A tryptophan, set in a loop near a glutamine and an arginine, is the most distinctive residue of this site on a DUF503 domain-containing protein from Syntrophomonadaceae. The binder was an antibody Fv. All structures and binding outcomes here were computed, and none was measured.

Target sequence: MYVIYGHCELFLPYAANLKDKRMVIRSILDRLKKRINISALEIKYQDLWQRSMLGFAAVAASQTDLNLIREAVRSTLDLHLSEAEIIGLNFDIIPIISD

Starting Fv: VH: QVQLQQSDAELVKPGASVKISCKASGYTYSLGHRHWAKQKPEQGLEWIGYILIAYDETKYNEKFKGKATLTADKSSSTAYMQLNSLTSEDSAVYFCKRLAEDHWGQGTTLTVSS VL: DIQMTQSPASLSVSVGETVTITCRASENIKKTLAWYQQKQGKSPQLLVYAANTLEDGVPSRFSGSGSGTQYSLKINSLQSEDFGSYYCQHYSRKGSTFGGGTRLEIK

The two are predicted to dock like this:
């Protein structure tokens, strides 16, 4: 059993105001939460129109679940590349030990 | 530390073709847009086009359609620009970059001389 | 196609002066504009994006402003390291356009 967490930094070149950014960010977050059971939200740059950082965390029961979560995050971001450039995407894994 | 490393300067004859490379390193995700720009000596910058590496999708400035061909290798995070039918008007420094971050390649000088 | 008209083409100024460079777009570009500094023989470096957002690490003497079709880069209290060329860039889904550049020479 694992916790997988990470962050994604985005550049939104065509956003002209916060409403434009919020529409793109909401679309990403809503789609991600629909596809997998994950906590996700904007964690930095809330007042900038053309920058965002998304944070996320999820529980995974197996290596297979870890891979599915990574791919769901990546594929969701890839679907929005026309609106949001991915500056960076990072994952970390913490094992959960229970006896 | 994101770096864009371009191929070395080229000296070529009129009518030839050249292929300039742009490799990303230090990125945790490097399959986004790769843009190209031209700068002639003592002149401004001119946008050529981009390739979205993840989907092999291109967009060109109309002025460069037929002159430039943009391709990429996903596995190496490398974008390529081929320039065809070279003339002295193609002599310039060519840059690759990501959009609106400060990550520009170092430039590749192309000299076309007879 | 969106055209960007940058002025002046060149300036010769002294250290300590305040400089303003302007870019005019052929249509409303909704603040989708960046400013770059380029030293001789080097790649351009980003100063400002989204018309008025200063890139991290850029000195506060630089500022961008404007909306619609008219944009400006201001350099307060010019330093000797500020000489070089300056470019505006409009970026959009249809592509990108650079201004013609401004060469800033220090007396």
């Amino acid at each position: 059993m694992y916790v997988i967490y990470g962050h994604c930094e985005l550049f939104l070149p065509y956003a002209a105001n916060l409403k434009d950014k919020r529409m793109v960010i909401r679309s990403i977050l809503d789609r991600l939460k629909k596809r997998i059971n994950i906590s996700a939200l904007e964690i930095k740059y809330q007042d900038l129109w053309q920058r965002s950082m998304l944070g996320f965390a999820a529980v995974a029961a197996s290596q297979t679940d870890l891979n599915l979560i990574r791919e769901a995050v990546r594929s969701t971001l890839d679907l929005h590349l026309s609106e949001a450039e991915i500056i960076g995407l990072n994952f970390d894994i913490i094992p959960i030990i229970s006896d | 530390q994101v770096q864009l490393q371009q191929s070395d300067a080229e000296l070529v004859k009129p009518g030839a073709s050249v292929k300039i490379s742009c490799k990303a390193s230090g990125y945790t995700y490097s399959l986004g847009h790769r843009h190209w720009a031209k700068q002639k000596p003592e002149q401004g910058l001119e946008w050529i086009g981009y390739i979205l590496i993840a989907y092999d999708e291109t967009k060109y400035n109309e002025k460069f359609k037929g002159k430039a061909t943009l391709t990429a290798d996903k596995s190496s995070s490398t974008a390529y620009m081929q320039l065809n039918s070279l003339t002295s008007e193609d002599s310039a420094v060519y840059f690759c970059k990501r959009l609106a971050e400060d990550h520009w390649g170092q430039g590749t000088t192309l000299t076309v001389s007879s | 196609d969106i055209q960007m008209t940058q002025s002046p083409a060149s300036l010769s100024v002294s250290v300590g002066e305040t400089v303003t460079i302007t870019c005019r777009a052929s249509e409303n570009i909704k603040k989708t504009l960046a400013w770059y500094q380029q030293k001789q023989g080097k790649s351009p470096q980003l100063l400002v994006y989204a018309a008025n957002t200063l890139e991290d690490g850029v000195p506060s003497r630089f500022s961008g402003s404007g909306s619609g079709t008219q944009y400006s880069l201001k350099i307060n209290s010019l330093q000797s390291e500020d000489f070089g060329s300056y470019y505006c860039q409009h970026y959009s889904r249809k592509g990108s356009t650079f201004g013609g550049g401004t060469r800033l020479e220090i007396k």

Numbering runs sequentially along each chain. Antibody residues are marked VH or VL, and unmarked residues belong to the target. Each mutant was made from, and compared with, the best design so far, called the incumbent.

## Mutant 1

VH His33→Tyr/VH Arg98→Tyr/VH Glu101→Gln/VL Glu55→Trp was computed to be favorable and became the incumbent. In CDR-H1, VH Tyr33 packed on Ser82, whereas the histidine had hydrogen-bonded to Glu85. In CDR-H3, VH Tyr98 lost the arginine's bonds to the Ile86 and Ile87 backbone, while VH Gln101 stayed against Phe11 and Ile87. The broad ring of VL Trp55 in CDR-L2 covered Arg51 and Ile87. No single change could be credited.

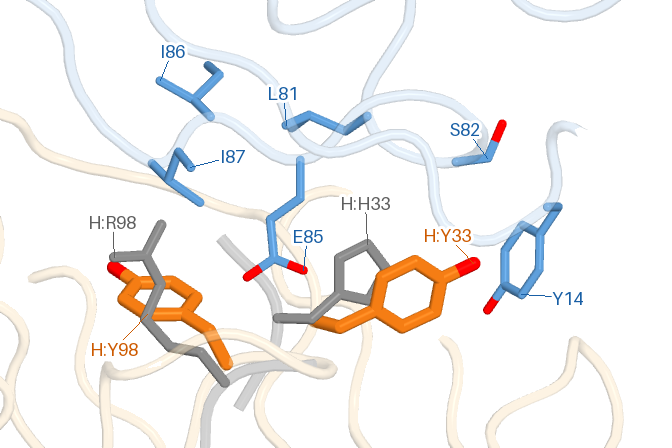
VH His33→Tyr/VH Arg98→Tyr near Ser82, Glu85 and Ile86, with old side chains gray, new ones orange and target residues blue. Each close-up shows one of several predicted models, with close polar atoms joined by dashes; some don't hold up in repeat predictions, and the text doesn't count them.

## Mutant 2

The reversion VH Tyr98→Arg/VH Gln101→Glu was computed to be neutral, so the incumbent stayed. VH Arg98 only grazed Glu85 and Ile86, and VH Glu101 left Phe11 and Ile87. This suggested that the earlier gain lay with VH Tyr33, VL Trp55 or both.

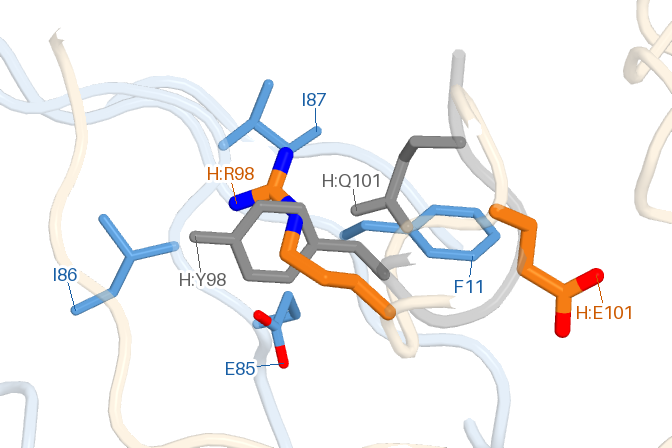
VH Tyr98→Arg/VH Gln101→Glu beside Phe11, Glu85, Ile86 and Ile87.

## Mutant 3

VH Leu99→Ile/VL Lys30→Tyr made no clear computed difference and was not kept. In CDR-H3, VH Ile99 retained packing on Pro13 and added Tyr14, but lost a backbone hydrogen bond to Glu85, perhaps an even trade. In CDR-L1, VL Lys30 had only brushed Trp49, and the tyrosine found no lasting partner.

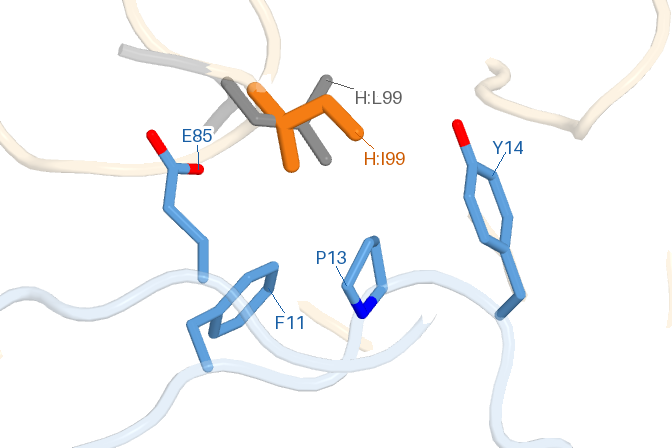
VH Leu99→Ile with Phe11, Pro13, Tyr14 and Glu85.

## Mutant 4

VH Ala54→Gly/VH Tyr98→Arg/VL Trp55→Glu/VL Gly95→Ser was computed to be unfavorable. VH Arg98 gained a salt bridge to Glu85 and a bond to the Ile86 backbone. VL Glu55 took over VL Asp56's salt bridge with Arg51, but the tryptophan's packing on Arg51 and Ile87 disappeared, a plausible cause of the decline. VH Gly54 in CDR-H2 lost a faint touch on Leu81, and VL position 95 in CDR-L3 stayed out of contact.

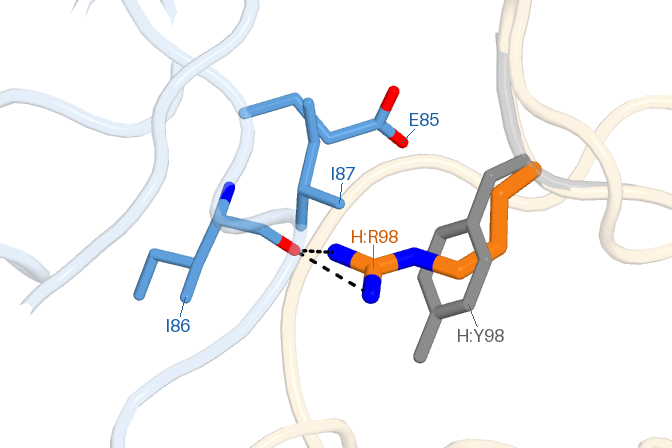
VH Tyr98→Arg near Glu85, Ile86 and Ile87.

## Mutant 5

A single framework change, VL Tyr49→Leu, was computed to be unfavorable. The tyrosine had spanned Phe11, Gln50 and Arg51, while leucine reached only Phe11. A long aromatic side chain with a polar tip probably suited this partly polar patch better.

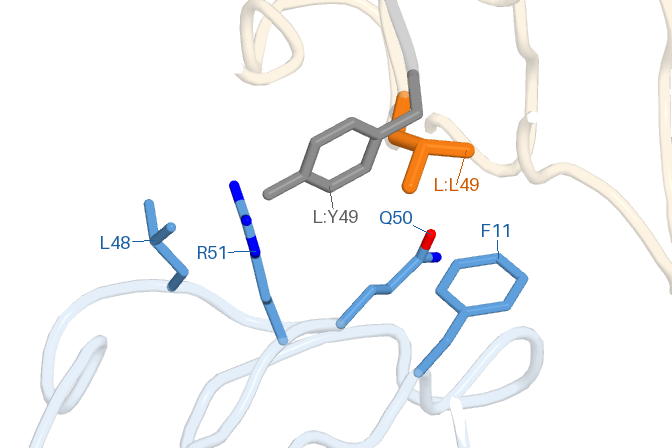
VL Tyr49→Leu against Phe11, Gln50 and Arg51.

## Mutant 6

VH Arg34→Met/VL Lys31→Tyr gave a favorable computed result and was carried forward. In CDR-L1, VL Tyr31 packed ring against ring on Trp49, which the lysine had hardly reached. VH position 34 in CDR-H1 made no steady contact either way, but nearby VH Tyr29 gained packing on Ile86 and Ile87 and a bond to the Ile87 backbone. Either change could have helped.

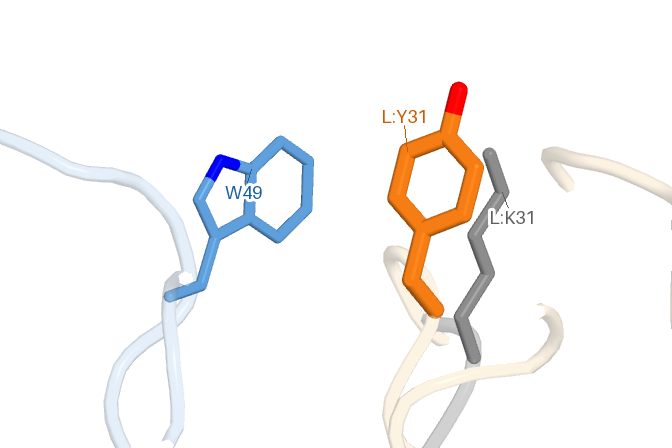
VL Lys31→Tyr next to Trp49.

## Mutant 7

VH Tyr29→Phe/VH Gly32→Lys/VL Tyr49→Met/VL Arg93→Asn was computed to be strongly unfavorable. The Fv could not be placed reliably, leaving the new contacts unknown. In the incumbent, VH Tyr29 in CDR-H1 had lain along the strand from Ile86 to Leu89, with VH Gly32 close to Glu85. VL Tyr49 had covered Phe11 and Gln50, and VL Arg93 in CDR-L3 had engaged Tyr14 and the Ser82 backbone. Any of the four changes could have contributed.

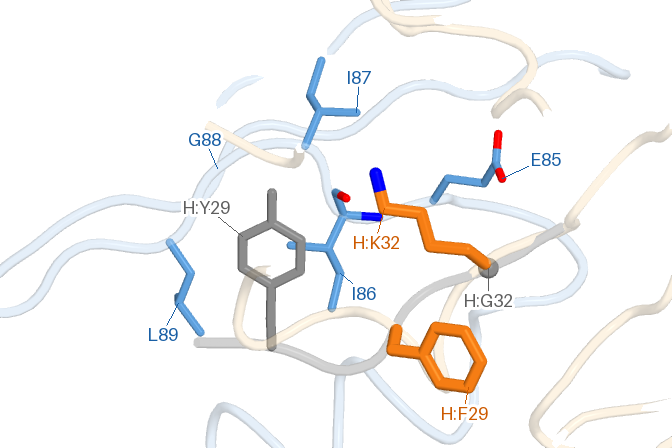
VH Tyr29→Phe/VH Gly32→Lys, laid onto the incumbent's pose, with Glu85 through Leu89.

## Mutant 8

In CDR-H2, VH Leu52→Phe was computed to be unfavorable. The ring added Leu81 to the existing contact with Ser82. However, VH Tyr55 lost hydrogen bonds to the Leu79 and Leu81 backbone, and VH Tyr33 left Tyr14. The extra bulk apparently displaced useful neighbors.

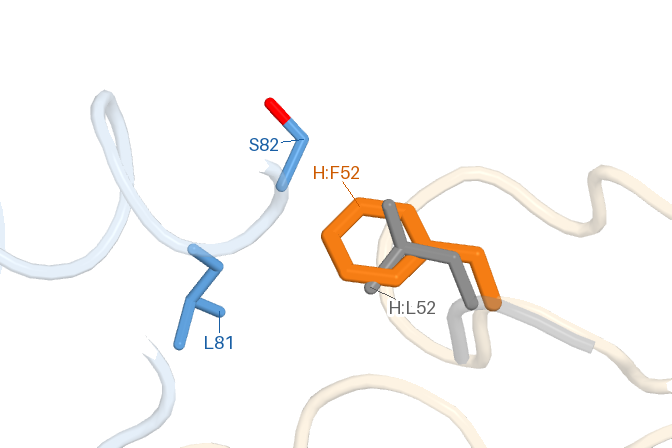
VH Leu52→Phe beside Leu81 and Ser82.

## Mutant 9

The computed effect of VH Leu52→Trp/VL Ser92→Gly was strongly unfavorable. VH Trp52 packed on Leu81 in place of Ser82, and VH Tyr29 lost its hold on Ile87 and Gly88. VL position 92 in CDR-L3 skimmed Tyr14 before and after. Crowding at VH position 52 again seemed likely, although glycine may also have loosened its loop.

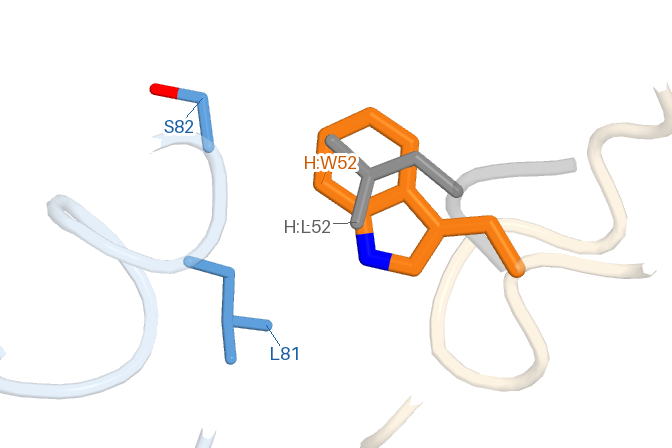
VH Leu52→Trp with Leu81 and Ser82.

## Mutant 10

VH Tyr29→Lys/VH Gly32→Val was computed to be very unfavorable, and no dependable pose emerged. A flexible, charged lysine was presumably a poor substitute for a ring on the nonpolar stretch from Ile86 to Leu89. Valine also added bulk near Glu85, and the two effects could not be separated.

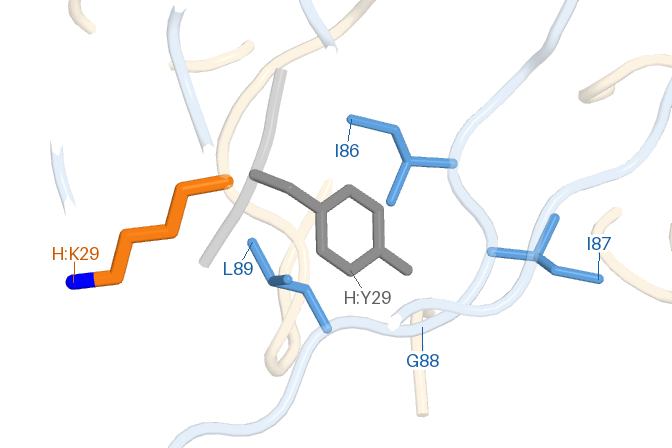
VH Tyr29→Lys, superposed on the incumbent's pose, along Ile86 through Leu89.

## Mutant 11

VH Tyr98→Arg/VL Thr32→Leu was computed to be favorable, giving a new incumbent. VH Arg98 formed a salt bridge with Glu85, which the tyrosine had merely grazed. In CDR-L1, VL Leu32 replaced a marginal contact on Gln50 with hydrophobic packing on Tyr14 and Ala16. Since the arginine had also appeared in neutral and unfavorable mutants, the leucine may have mattered more, but it was never tested alone.

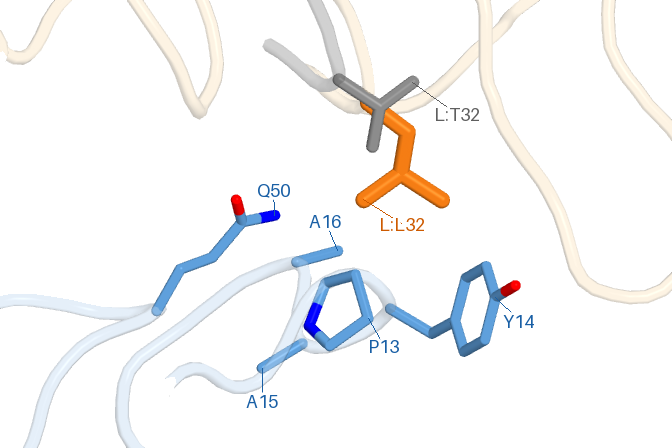
VL Thr32→Leu near Tyr14, Ala16 and Gln50.

## Mutant 12

On its own, VL Ser92→Thr was computed to be favorable and was adopted. Both side chains made only slight contact with Tyr14, so local packing did not explain the gain. Elsewhere, VH Arg98 acquired a hydrogen bond to the Ile86 backbone, suggesting an indirect effect.

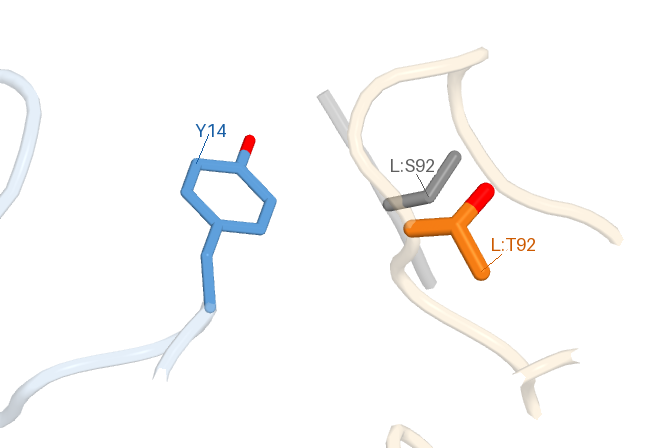
VL Ser92→Thr beside Tyr14.

## Mutant 13

VH Tyr29→Phe/VH Tyr50→Gln was computed to be markedly unfavorable. VH Phe29 kept neither the tyrosine's packing along Ile86 to Leu89 nor its bond to the Ile87 backbone. CDR-H1 rearranged, with VH Leu31 moving onto Ile86 and VH Ser30 trading Asp78 for Arg74. The missing hydroxyl was the likelier cause, since VH position 50 in CDR-H2 only brushed Tyr14 in both designs.

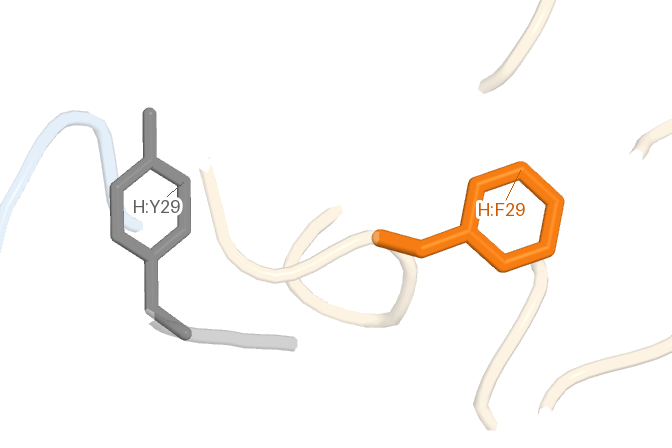
VH Tyr29→Phe, with the old binder laid onto the new pose and no target residue close enough to draw.

## Mutant 14

For VH Ser30→Asn/VH Tyr33→Met, both in CDR-H1, the computed result was unfavorable. VH Asn30 preserved the hydrogen bond to Asp78 and added packing there. VH Met33 kept Tyr14 and the main-chain bond to Glu85, but lost packing on Ser82 and Glu85 and a bond to the Ser82 backbone. Removing the ring and its hydroxyl probably accounted for the decline.

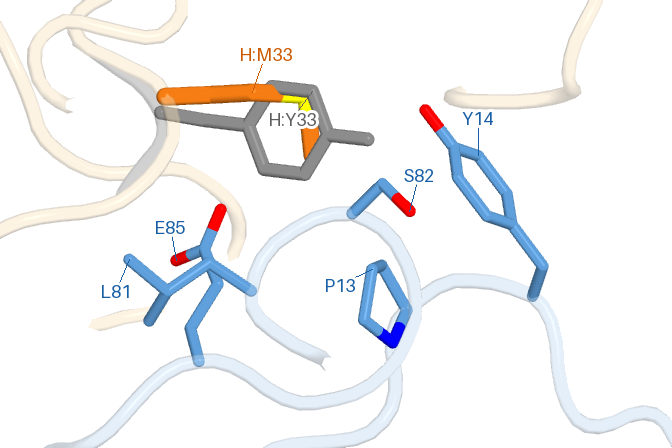
VH Tyr33→Met among Tyr14, Ser82 and Glu85.

## Mutant 15

VH Tyr29→Trp/VL Arg93→Trp was computed to be unfavorable. VH Trp29 still covered the strand, hydrogen-bonding to the backbone of Ile86 instead of Ile87. VL Trp93 gave up the arginine's salt bridge with Glu83 and most of its packing on Tyr14, which looked like the greater loss.

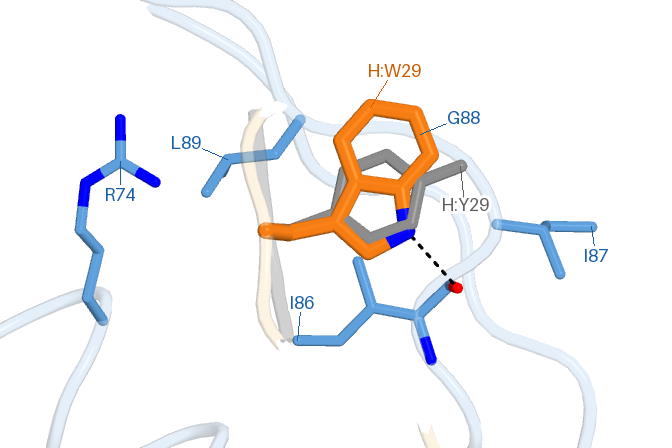
VH Tyr29→Trp with Arg74 and Ile86 through Leu89.

## Mutant 16

VH Tyr33→Asp/VH Arg98→Phe/VL Tyr31→Asn/VL Tyr91→Ser had a strongly unfavorable computed effect. The pose shifted: VH Asp33 paired with Arg51 and VH Phe98 packed on Trp49, both abandoning Glu85. VL Asn31 left Trp49, and VL Ser91 in CDR-L3 lost the tyrosine's packing on Pro13 and Gln50 and its hydrogen bond to Gln50. Too many anchors had probably gone at once.

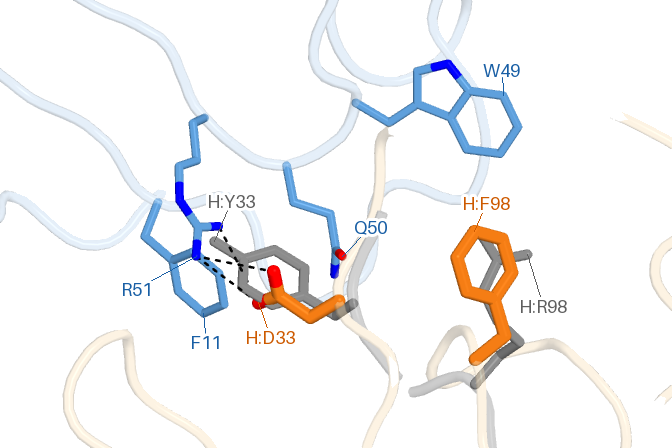
VH Tyr33→Asp/VH Arg98→Phe, with the old binder laid onto the new pose, near Trp49, Gln50 and Arg51.

## Mutant 17

VH Tyr29→Leu alone was computed to be unfavorable. Leucine made no steady target contact, and VH Thr28 and VH Ser30 lost hydrogen bonds to Arg74 and Asp78, respectively. Hydrophobicity was apparently not enough: tyrosine and tryptophan, the only residues seen to hold the strand, each combined a ring with a hydrogen-bond donor.

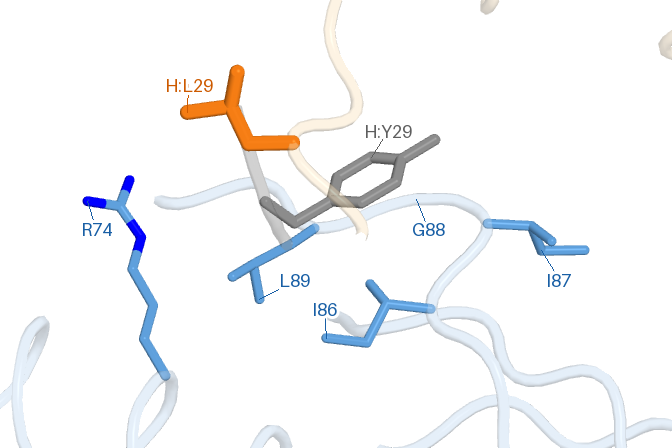
VH Tyr29→Leu near Arg74 and Ile86 through Leu89.

## The resulting design and the target's preferences

Mutant 12 was the best overall, computed to be far more favorable than the start, with a confidently predicted interface. It carried VH His33→Tyr/VH Arg34→Met/VH Glu101→Gln and VL Lys31→Tyr/VL Thr32→Leu/VL Glu55→Trp/VL Ser92→Thr, with VH Arg98 restored.

Final Fv: VH: QVQLQQSDAELVKPGASVKISCKASGYTYSLGYMHWAKQKPEQGLEWIGYILIAYDETKYNEKFKGKATLTADKSSSTAYMQLNSLTSEDSAVYFCKRLAQDHWGQGTTLTVSS VL: DIQMTQSPASLSVSVGETVTITCRASENIKYLLAWYQQKQGKSPQLLVYAANTLWDGVPSRFSGSGSGTQYSLKINSLQSEDFGSYYCQHYTRKGSTFGGGTRLEIK

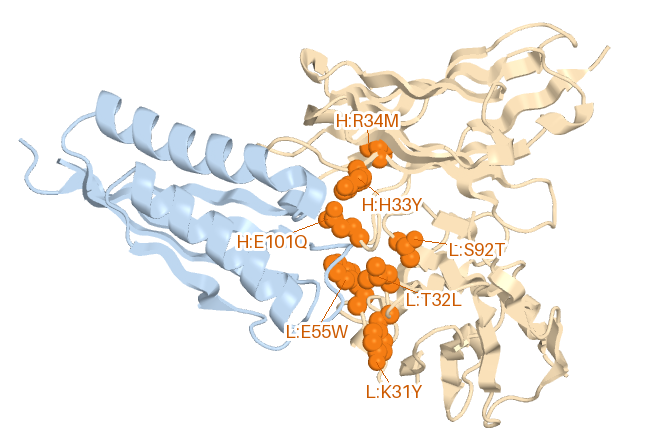
The whole final complex, with the target pale blue, the binder pale orange and side chains that differ from the start as orange spheres.

The predictions favored tyrosines that both packed and hydrogen-bonded: VH Tyr29 along Ile86 to Leu89, VH Tyr33 at Tyr14 and Ser82, VH Tyr55 at Leu79 and Leu81, and VL Tyr91 at Pro13 and Gln50. They also favored VL Tyr49 over Phe11 and Gln50, and threonine at VL position 92. With less certainty, because these were changed in groups, they supported VL Tyr31 on Trp49, VL Trp55 on Arg51, nonpolar VL Leu32 at Tyr14 and Ala16, and VH Arg98 and VL Arg93 opposite Glu85 and Glu83. They weighed against large rings at VH position 52, leucine at VL position 49, and any side chain at VH position 29 that could not both cover the strand and hydrogen-bond to its backbone.